The binder, a nanobody, covered a largely helical surface of a DUF982 domain-containing protein from Mesorhizobium, where exposed leucines lay among polar and charged side chains. All structures and binding effects described here were inferred by computation, and none was measured.

Target sequence: MQDQRFETPVRVALGKSGHTIYTVDRVAQAADILLNRWLASPGKKHTAARKACLSVLQRLGAVRHARKAFDEAAAEAGILVEHDPFG

Starting binder: QVQLQESGGGLVQPGGSLRLSCAASGFTSNTFSMSWVRQAPGEGREWVSSILWYFGTTYYADSVKGRFTIARDNVKNTLYLLMDSLKSDDTAVYYCARTDMLNDDLSPSWGQGTQVTVSS

Computed backbone of the complex, before any changes:
């Protein structure tokens, strides 16, 4: 199965106290994180991101839409990492 | 309803190998993920490895990458974790978990866990 790639990666903070930064550039990786590594309670953006990622994996949806949905879910959960050297 | 049963844990020396199994039964869709999560005494749960079942895509925590292999058997509905080059830091109870991609209820189904102890 092809592993479709985001045009630009999304960075998220995972693990205990957000100490681990992951650079997510694959749709399947985003799906894995949403399903298996999500520490916050799922919100509406989480559901939208899961569905958008699944659509891409089934070759029915656009990668840029899955990226946007994943970015928004990460922001909703407070784990989105913008490129800010001071935090 | 999905039922999960882990097995294959035990006591091994550092550098040793184990194979964990997680037998799944009950209703299953084809759009789910399975994972291994471990918990050492006094620690929180730590994600170890995942597989997007239908798609076959696998992921590993950095601490186990290159040493552990996750695999599936679609005929037996069984998830495996092949653990090589075991270290004392790998000592934990290992749980398998299943999460459906499409259910609005994202609560994983969990197994009961199997103990892995790495000690000389």
């Amino acid at each position: 199965m092809q592993d479709q790639r985001f045009e630009t990666p999304v960075r998220v903070a995972l693990g205990k106290s957000g100490h681990t930064i992951y650079t997510v550039d694959r749709v399947a990786q985003a799906a894995d994180i949403l399903l298996n590594r999500w520490l916050a309670s799922p919100g509406k953006k989480h559901t939208a991101a899961r569905k958008a990622c699944l659509s891409v994996l089934q070759r029915l949806g656009a990668v840029r839409h899955a990226r946007k949905a994943f970015d928004e879910a990460a922001a909703e959960a407070g784990i989105l990492v913008e490129h800010d050297p001071f935090g | 309803q999905v039922q999960l049963q882990e097995s294959g844990g035990g006591l091994v020396q550092p550098g040793g190998s184990l194979r964990l199994s997680c037998a799944a039964s009950g209703f299953t869709s084809n759009t789910f993920s399975m994972s291994w999560v471990r918990q050492a005494p006094g620690e929180g749960r730590e994600w170890v490895s995942s597989i997007l079942w239908y798609f076959g895509t696998t992921y590993y925590a950095d601490s186990v990458k290159g040493r552990f292999t996750i695999a599936r058997d679609n005929v037996k509905n069984t998830l495996y974790l092949l653990m090589d080059s075991l270290k004392s830091d790998d000592t934990a109870v290992y749980y398998c978990a299943r999460t459906d991609m499409l259910n609005d209820d994202l609560s994983p189904s969990w197994g009961q866990g199997t103990q892995v102890t790495v000690s000389s």

Residues were numbered sequentially along each chain, not by an antibody scheme. Each mutant was made from the working design, the best binder up to that point.

## Mutant 1: T31→I + F55→T

Binder T31 in CDR1 rested on target L54, while F55 in CDR2 touched target M1, L54 and L57. Next to the working design, this mutant was predicted to bind worse. No reliable bound arrangement emerged, so the loss could not be traced to particular contacts.

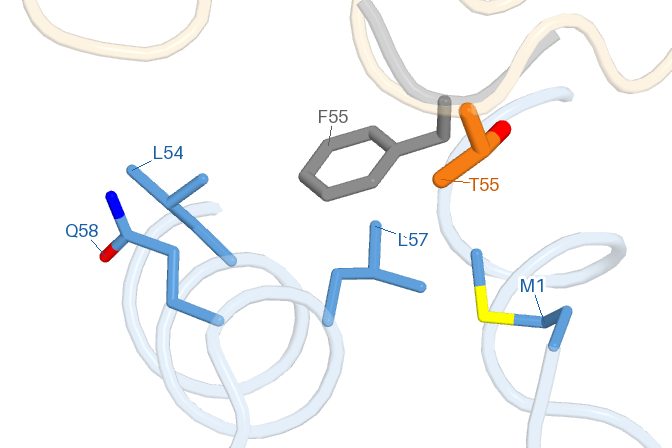
F55→T near target M1, L54 and L57, with the old side chain gray, the new one orange and target residues blue. Throughout, dashed lines are the polar contacts of just the one model drawn; some don't hold up in repeat predictions, and the text doesn't count them.

## Mutant 2: Y59→F

Binder Y59 in CDR2 lay against target A28, Q29 and D32 and hydrogen-bonded to the backbone of the first two. Following Y59→F, predicted binding was far stronger, and the mutation was kept. Phenylalanine retained the packing without the hydrogen bonds, suggesting that burying the hydroxyl had cost more than those bonds returned.

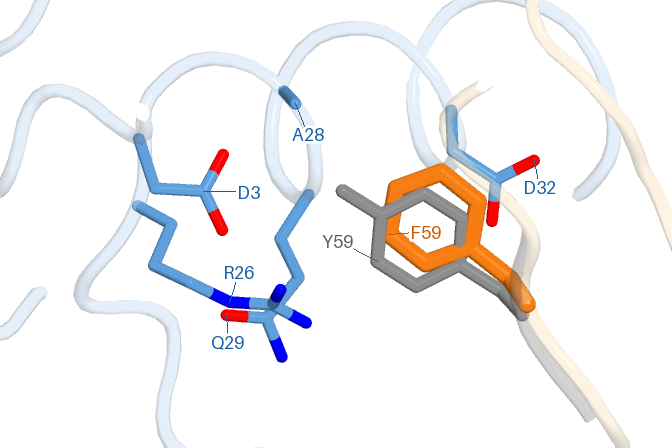
Y59→F beside target A28, Q29 and D32.

## Mutant 3: T99→W

Binder T99 in CDR3 only grazed target L35 and N36. The mutant's computed binding fell far short of the working design's. Tryptophan packed against target L35, and binder D104 gained a salt bridge to target K51, but the bulky ring probably crowded the interface.

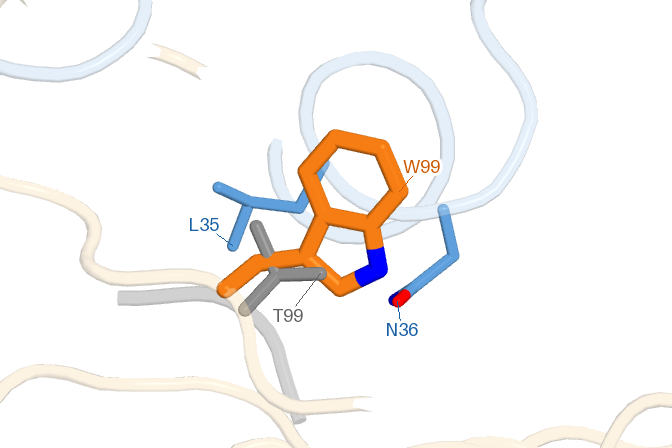
T99→W beside target L35 and N36.

## Mutant 4: S33→K

Binder S33 in CDR1 touched target L35 and hydrogen-bonded to N36. With lysine there, engagement was expected to be impaired. K33 bonded to the target's L35 backbone instead. Although new contacts formed elsewhere, binder S50 lost its bond to target D32, and binder L52 and T57 left target A28. The long side chain apparently displaced CDR2.

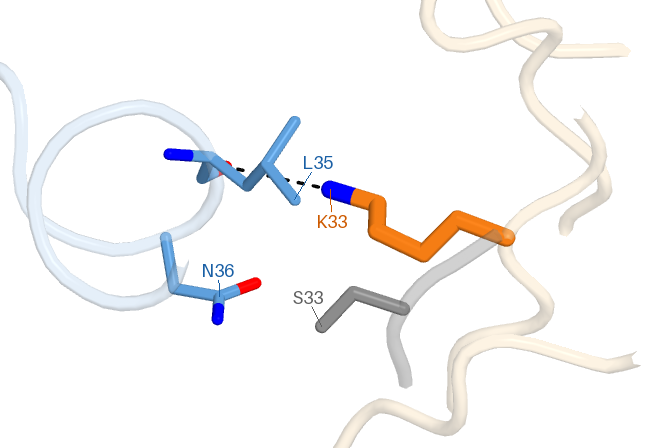
S33→K with target L35 and N36.

## Mutant 5: L102→W

Binder L102 in CDR3 leaned on target L54. The modelled effect of L102→W was to weaken binding. Tryptophan kept that contact and also reached target Q58, so the contacts did not explain the decline.

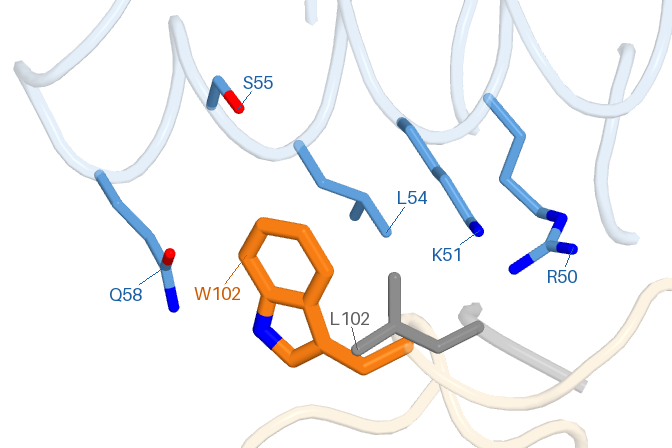
L102→W near target K51, L54 and Q58.

## Mutant 6: L52→Y + M101→V

Binder L52 in CDR2 touched target A28. Binder M101 in CDR3 lay against target L35 and L54, its backbone bonded to R50. Compared with the working design, the mutant was predicted to bind far worse. It could not be placed reliably, leaving crowding by tyrosine and valine's shorter reach as untested explanations.

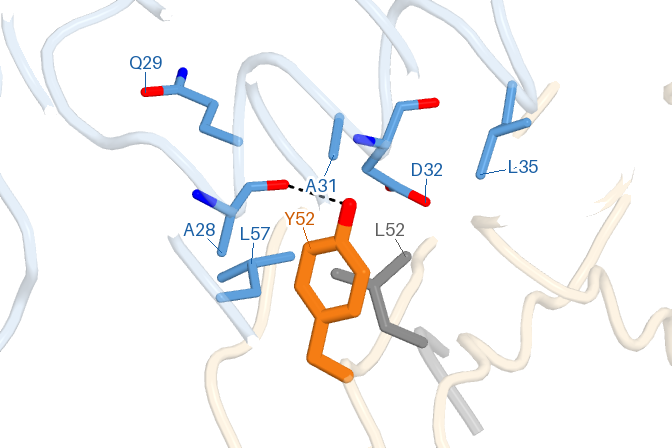
L52→Y near target A28, D32 and L35.

## Mutant 7: S35→R

Binder S35 in CDR1 made marginal contact with target N36. After S35→R, computed binding was about as strong as before, and the mutation was not kept. Arginine packed against N36 and hydrogen-bonded to it, a gain perhaps offset by the cost of confining a flexible, charged side chain.

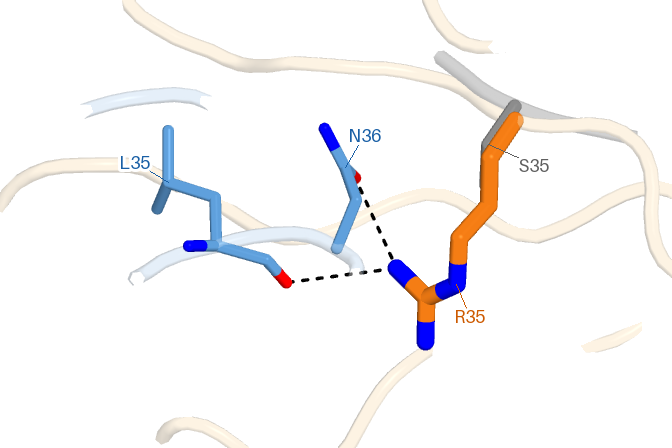
S35→R beside target L35 and N36.

## Mutant 8: F55→S + F59→Y

Binder F55 covered target L54 and L57, and binder F59 covered target A28, Q29 and D32. The mutant greatly underperformed the working design in predicted binding and gave no dependable complex. Restoring the less favorable tyrosine probably contributed, although this pair did not separate the two effects.

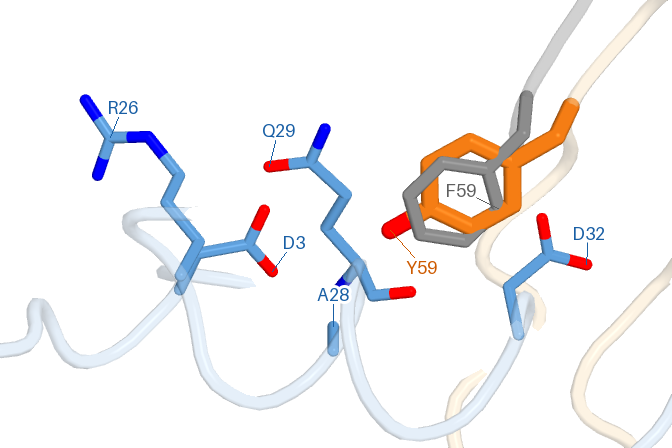
F59→Y beside target A28, Q29 and D32.

## Mutant 9: T31→S + F55→H

Binder T31 and F55 both touched target L54, with F55 also reaching L57. Taking on both mutations was expected to impair engagement. S31 still met target L54, but H55 met only L57. Reduced nonpolar cover of these leucines was a plausible cause, attributable to neither mutation alone.

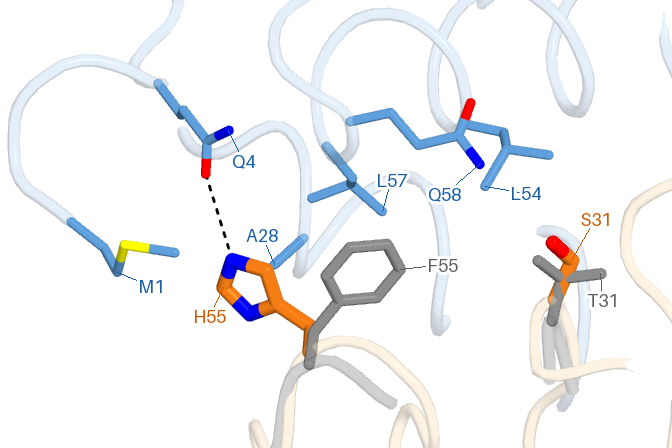
T31→S + F55→H near target L54, L57 and Q58.

## Mutant 10: S35→H

Binder S35 sat just within reach of target N36. The predicted effect of S35→H was to weaken binding greatly. Histidine itself scarcely met N36. Binder W47 and Y60 gained hydrogen bonds, but binder S33, S50 and L52 lost their respective links to target N36, D32 and A28. Since arginine had been tolerated, the rigid ring seemed a likelier cause than size alone.

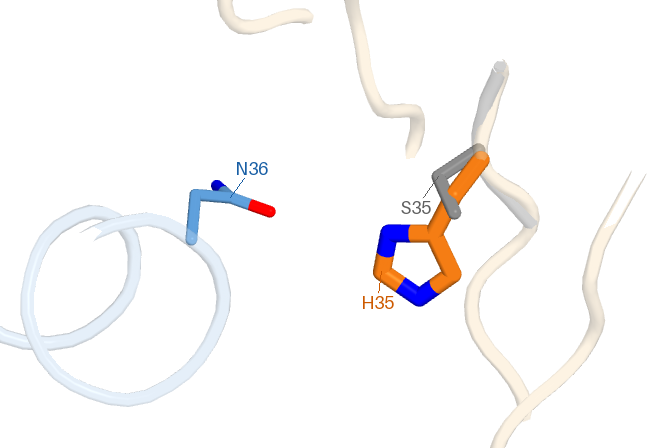
S35→H beside target N36, with the old binder superimposed on the new pose.

## Mutant 11: F59→R + D104→L

Binder F59 lay across target A28, Q29 and D32, while D104 in CDR3 brushed target T47 and R50. Relative to the working design, the mutant was modelled to bind far worse. No trustworthy structure was available to explain this, though losing the aromatic packing may have contributed.

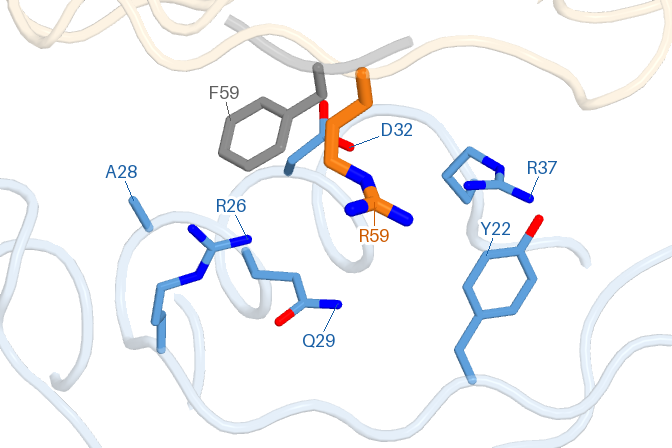
F59→R near target A28, Q29, D32 and R37.

## Mutant 12: M101→F

Binder M101 spanned target L35 and L54, with a backbone hydrogen bond to R50. Following M101→F, the binder was predicted to bind more strongly and became the working design. Phenylalanine preserved those contacts and added target A31 and L57, probably filling the hydrophobic space between the helices more completely.

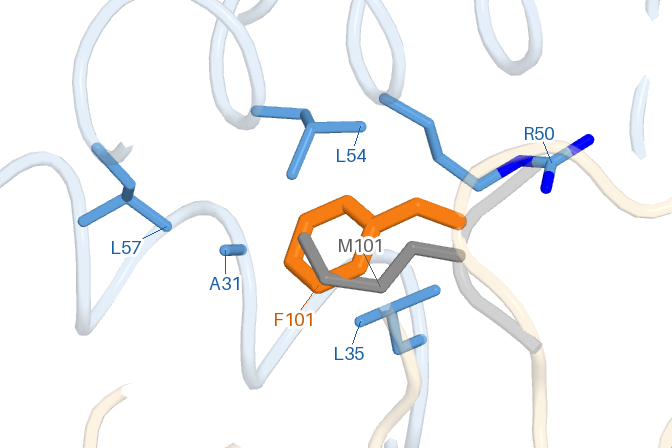
M101→F among target A31, L35, R50, L54 and L57.

## Mutant 13: S33→W + L106→D

Binder S33 contacted target L35 and N36, and L106 in CDR3 rested on target P42 and R50. The mutant's computed binding trailed the working design's by a wide margin, and its placement was uncertain. Either bulk at a small polar site or charge at a packing site could have been responsible.

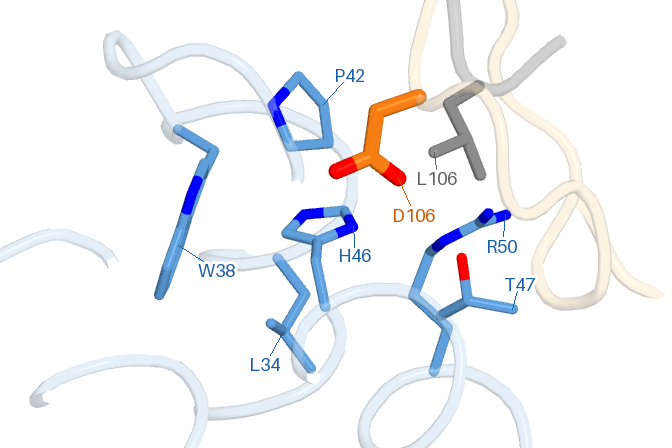
L106→D near target P42, H46 and R50, with the mutant superimposed on the earlier design's pose.

## Mutant 14: F55→S

Binder F55 now touched target L54, L57 and Q58. With serine in its place, engagement was expected to suffer. S55 made no persistent target contact. Neighboring binder Y54 picked up target Q58, which apparently did not compensate for the lost leucine contacts.

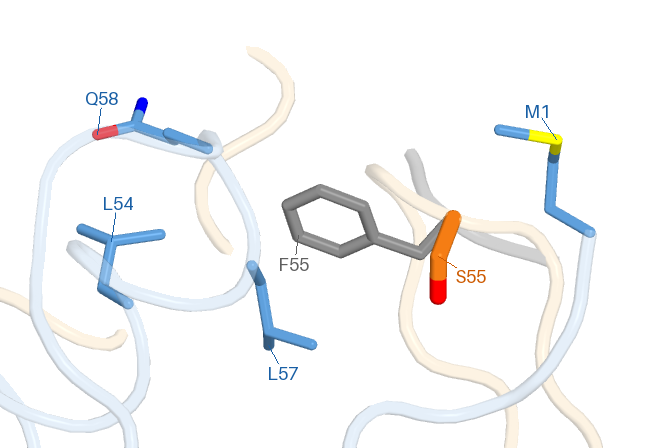
F55→S near target L54, L57 and Q58.

## Mutant 15: F55→T

Threonine replaced the same binder ring over target L54, L57 and Q58. F55→T left predicted binding essentially as it was, and F55 stayed. Binder Y54 again reached target Q58, but threonine, unlike serine, held on to target L57. Its extra methyl group may have supplied enough packing in this background.

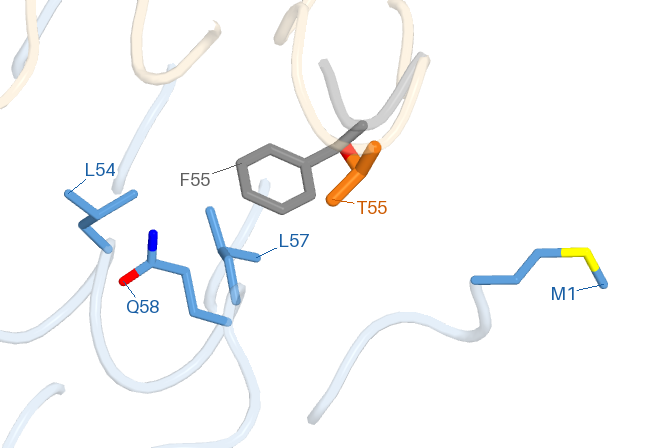
F55→T near target L54, L57 and Q58.

## Mutant 16: T99→V

Binder T99 by now packed against target L35 and hydrogen-bonded to its backbone. Next to the working design, the mutant was predicted to bind about equally well, and it was not adopted. Similarly shaped valine kept the packing without the bond, suggesting that fit mattered more than the hydroxyl.

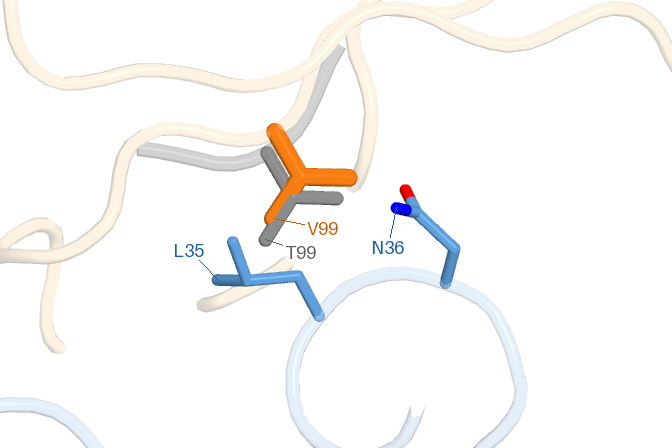
T99→V beside target L35 and N36.

## Mutant 17: S50→T

Binder S50 in CDR2 hydrogen-bonded to target D32 and N36 and nestled against N36. After S50→T, modelled binding was far weaker. Both bonds survived, but packing shifted to D32, and binder S33 lost touch with target L35. The added methyl may have disturbed a tight fit, although these modest changes hardly explained so large a loss.

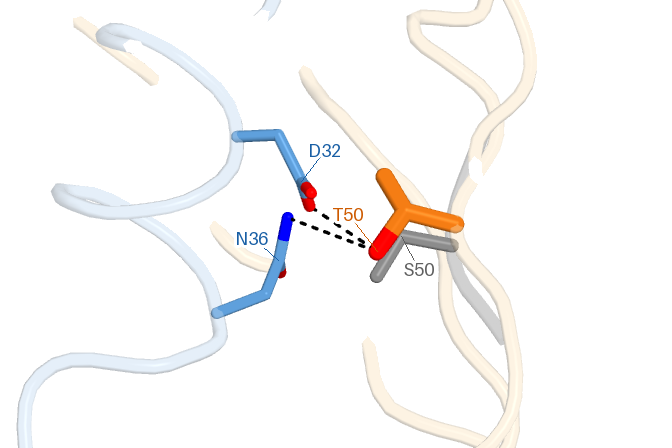
S50→T beside target D32 and N36.

## Mutant 18: N103→D + L106→F

In CDR3, binder N103 bonded through its backbone to target R50, and binder L106 touched target P42 and R50. The mutant outperformed the working design in predicted binding, and both mutations were kept. D103 retained the backbone bond, while F106 additionally reached target L35 and H46. Binder T99 gained a hydrogen bond to target N36, binder F101 met target R50, and binder D104 formed a salt bridge with target K51. Broader packing and added negative charge near a basic patch were both plausible causes, but neither was isolated.

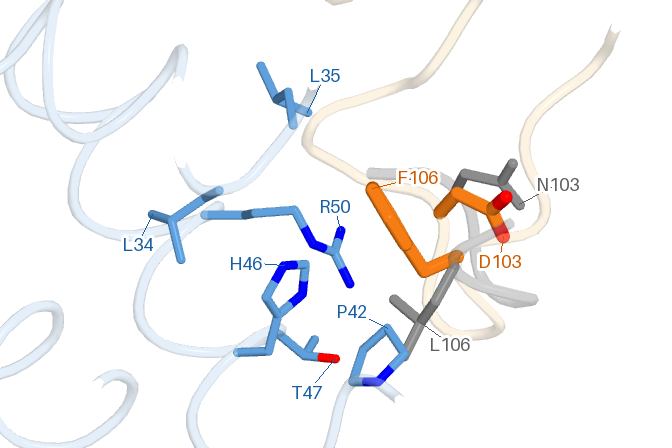
N103→D + L106→F near target L35, P42, H46 and R50.

## Mutant 19: L52→W + F59→I

Binder L52 and F59 shared target A28, with F59 also covering Q29 and D32. Together, the mutations were expected to impair engagement severely. W52 spread over target A28, A31, D32, L35 and L57, whereas I59 kept only D32. Despite new hydrogen bonds elsewhere, binder S50 lost its bond to target D32 and its packing against N36. The added contacts apparently could not offset these losses.

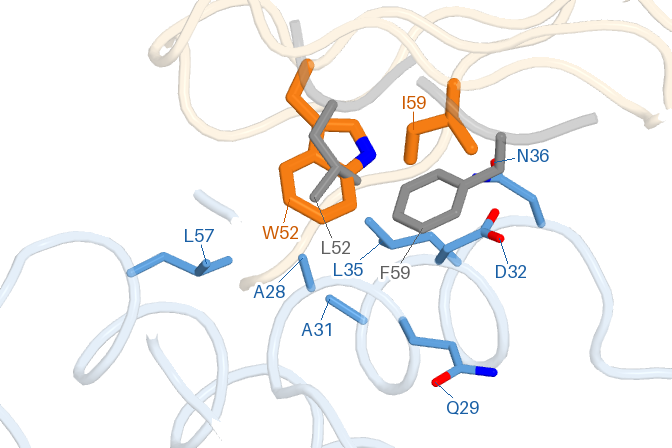
L52→W + F59→I among target A28, Q29, D32, L35 and L57.

## The final design

The best design overall was mutant 18, carrying Y59→F + M101→F + N103→D + L106→F. It was predicted to bind far better than the starting binder, and its interface was modelled with confidence.

Final binder: QVQLQESGGGLVQPGGSLRLSCAASGFTSNTFSMSWVRQAPGEGREWVSSILWYFGTTFYADSVKGRFTIARDNVKNTLYLLMDSLKSDDTAVYYCARTDFLDDDFSPSWGQGTQVTVSS

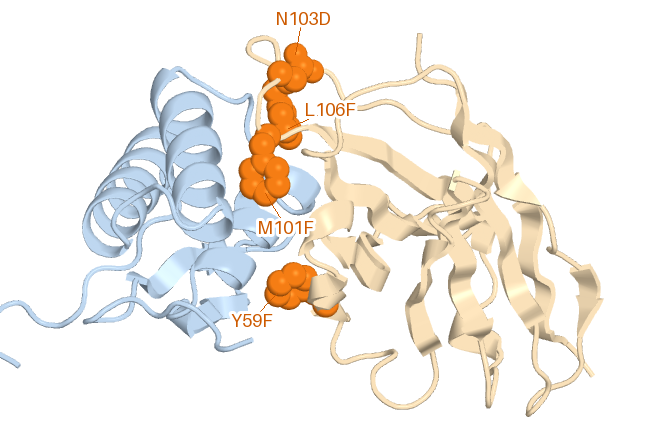
The final complex, with the target pale blue, the binder pale orange and side chains that differ from the start as orange spheres.

## What the predictions favored

The predictions favored aromatic packing around a compact polar center. Phenylalanine suited binder position 59, over target A28, Q29 and D32, and position 101, among target A31, L35, L54 and L57. Binder F106 and D103 were favored as a pair, within a CDR3 that held target R50 through backbone hydrogen bonds and target K51 through binder D104.

At the center, serine was preferred at binder positions 33 and 50, both bonding to target N36 and the latter also to D32. Binder position 99 accepted compact threonine or valine. Position 55 did best with some nonpolar contact to the target leucines, from phenylalanine or, in a later background, threonine.

The predictions argued against lysine at binder position 33, histidine at 35, threonine at 50, serine at 55, tyrosine at 59 and tryptophan at 99 or 102. Both pairs that enlarged binder L52 also fared poorly. Extra contacts did not ensure better predicted binding, particularly when they disturbed the serines facing target D32 and N36.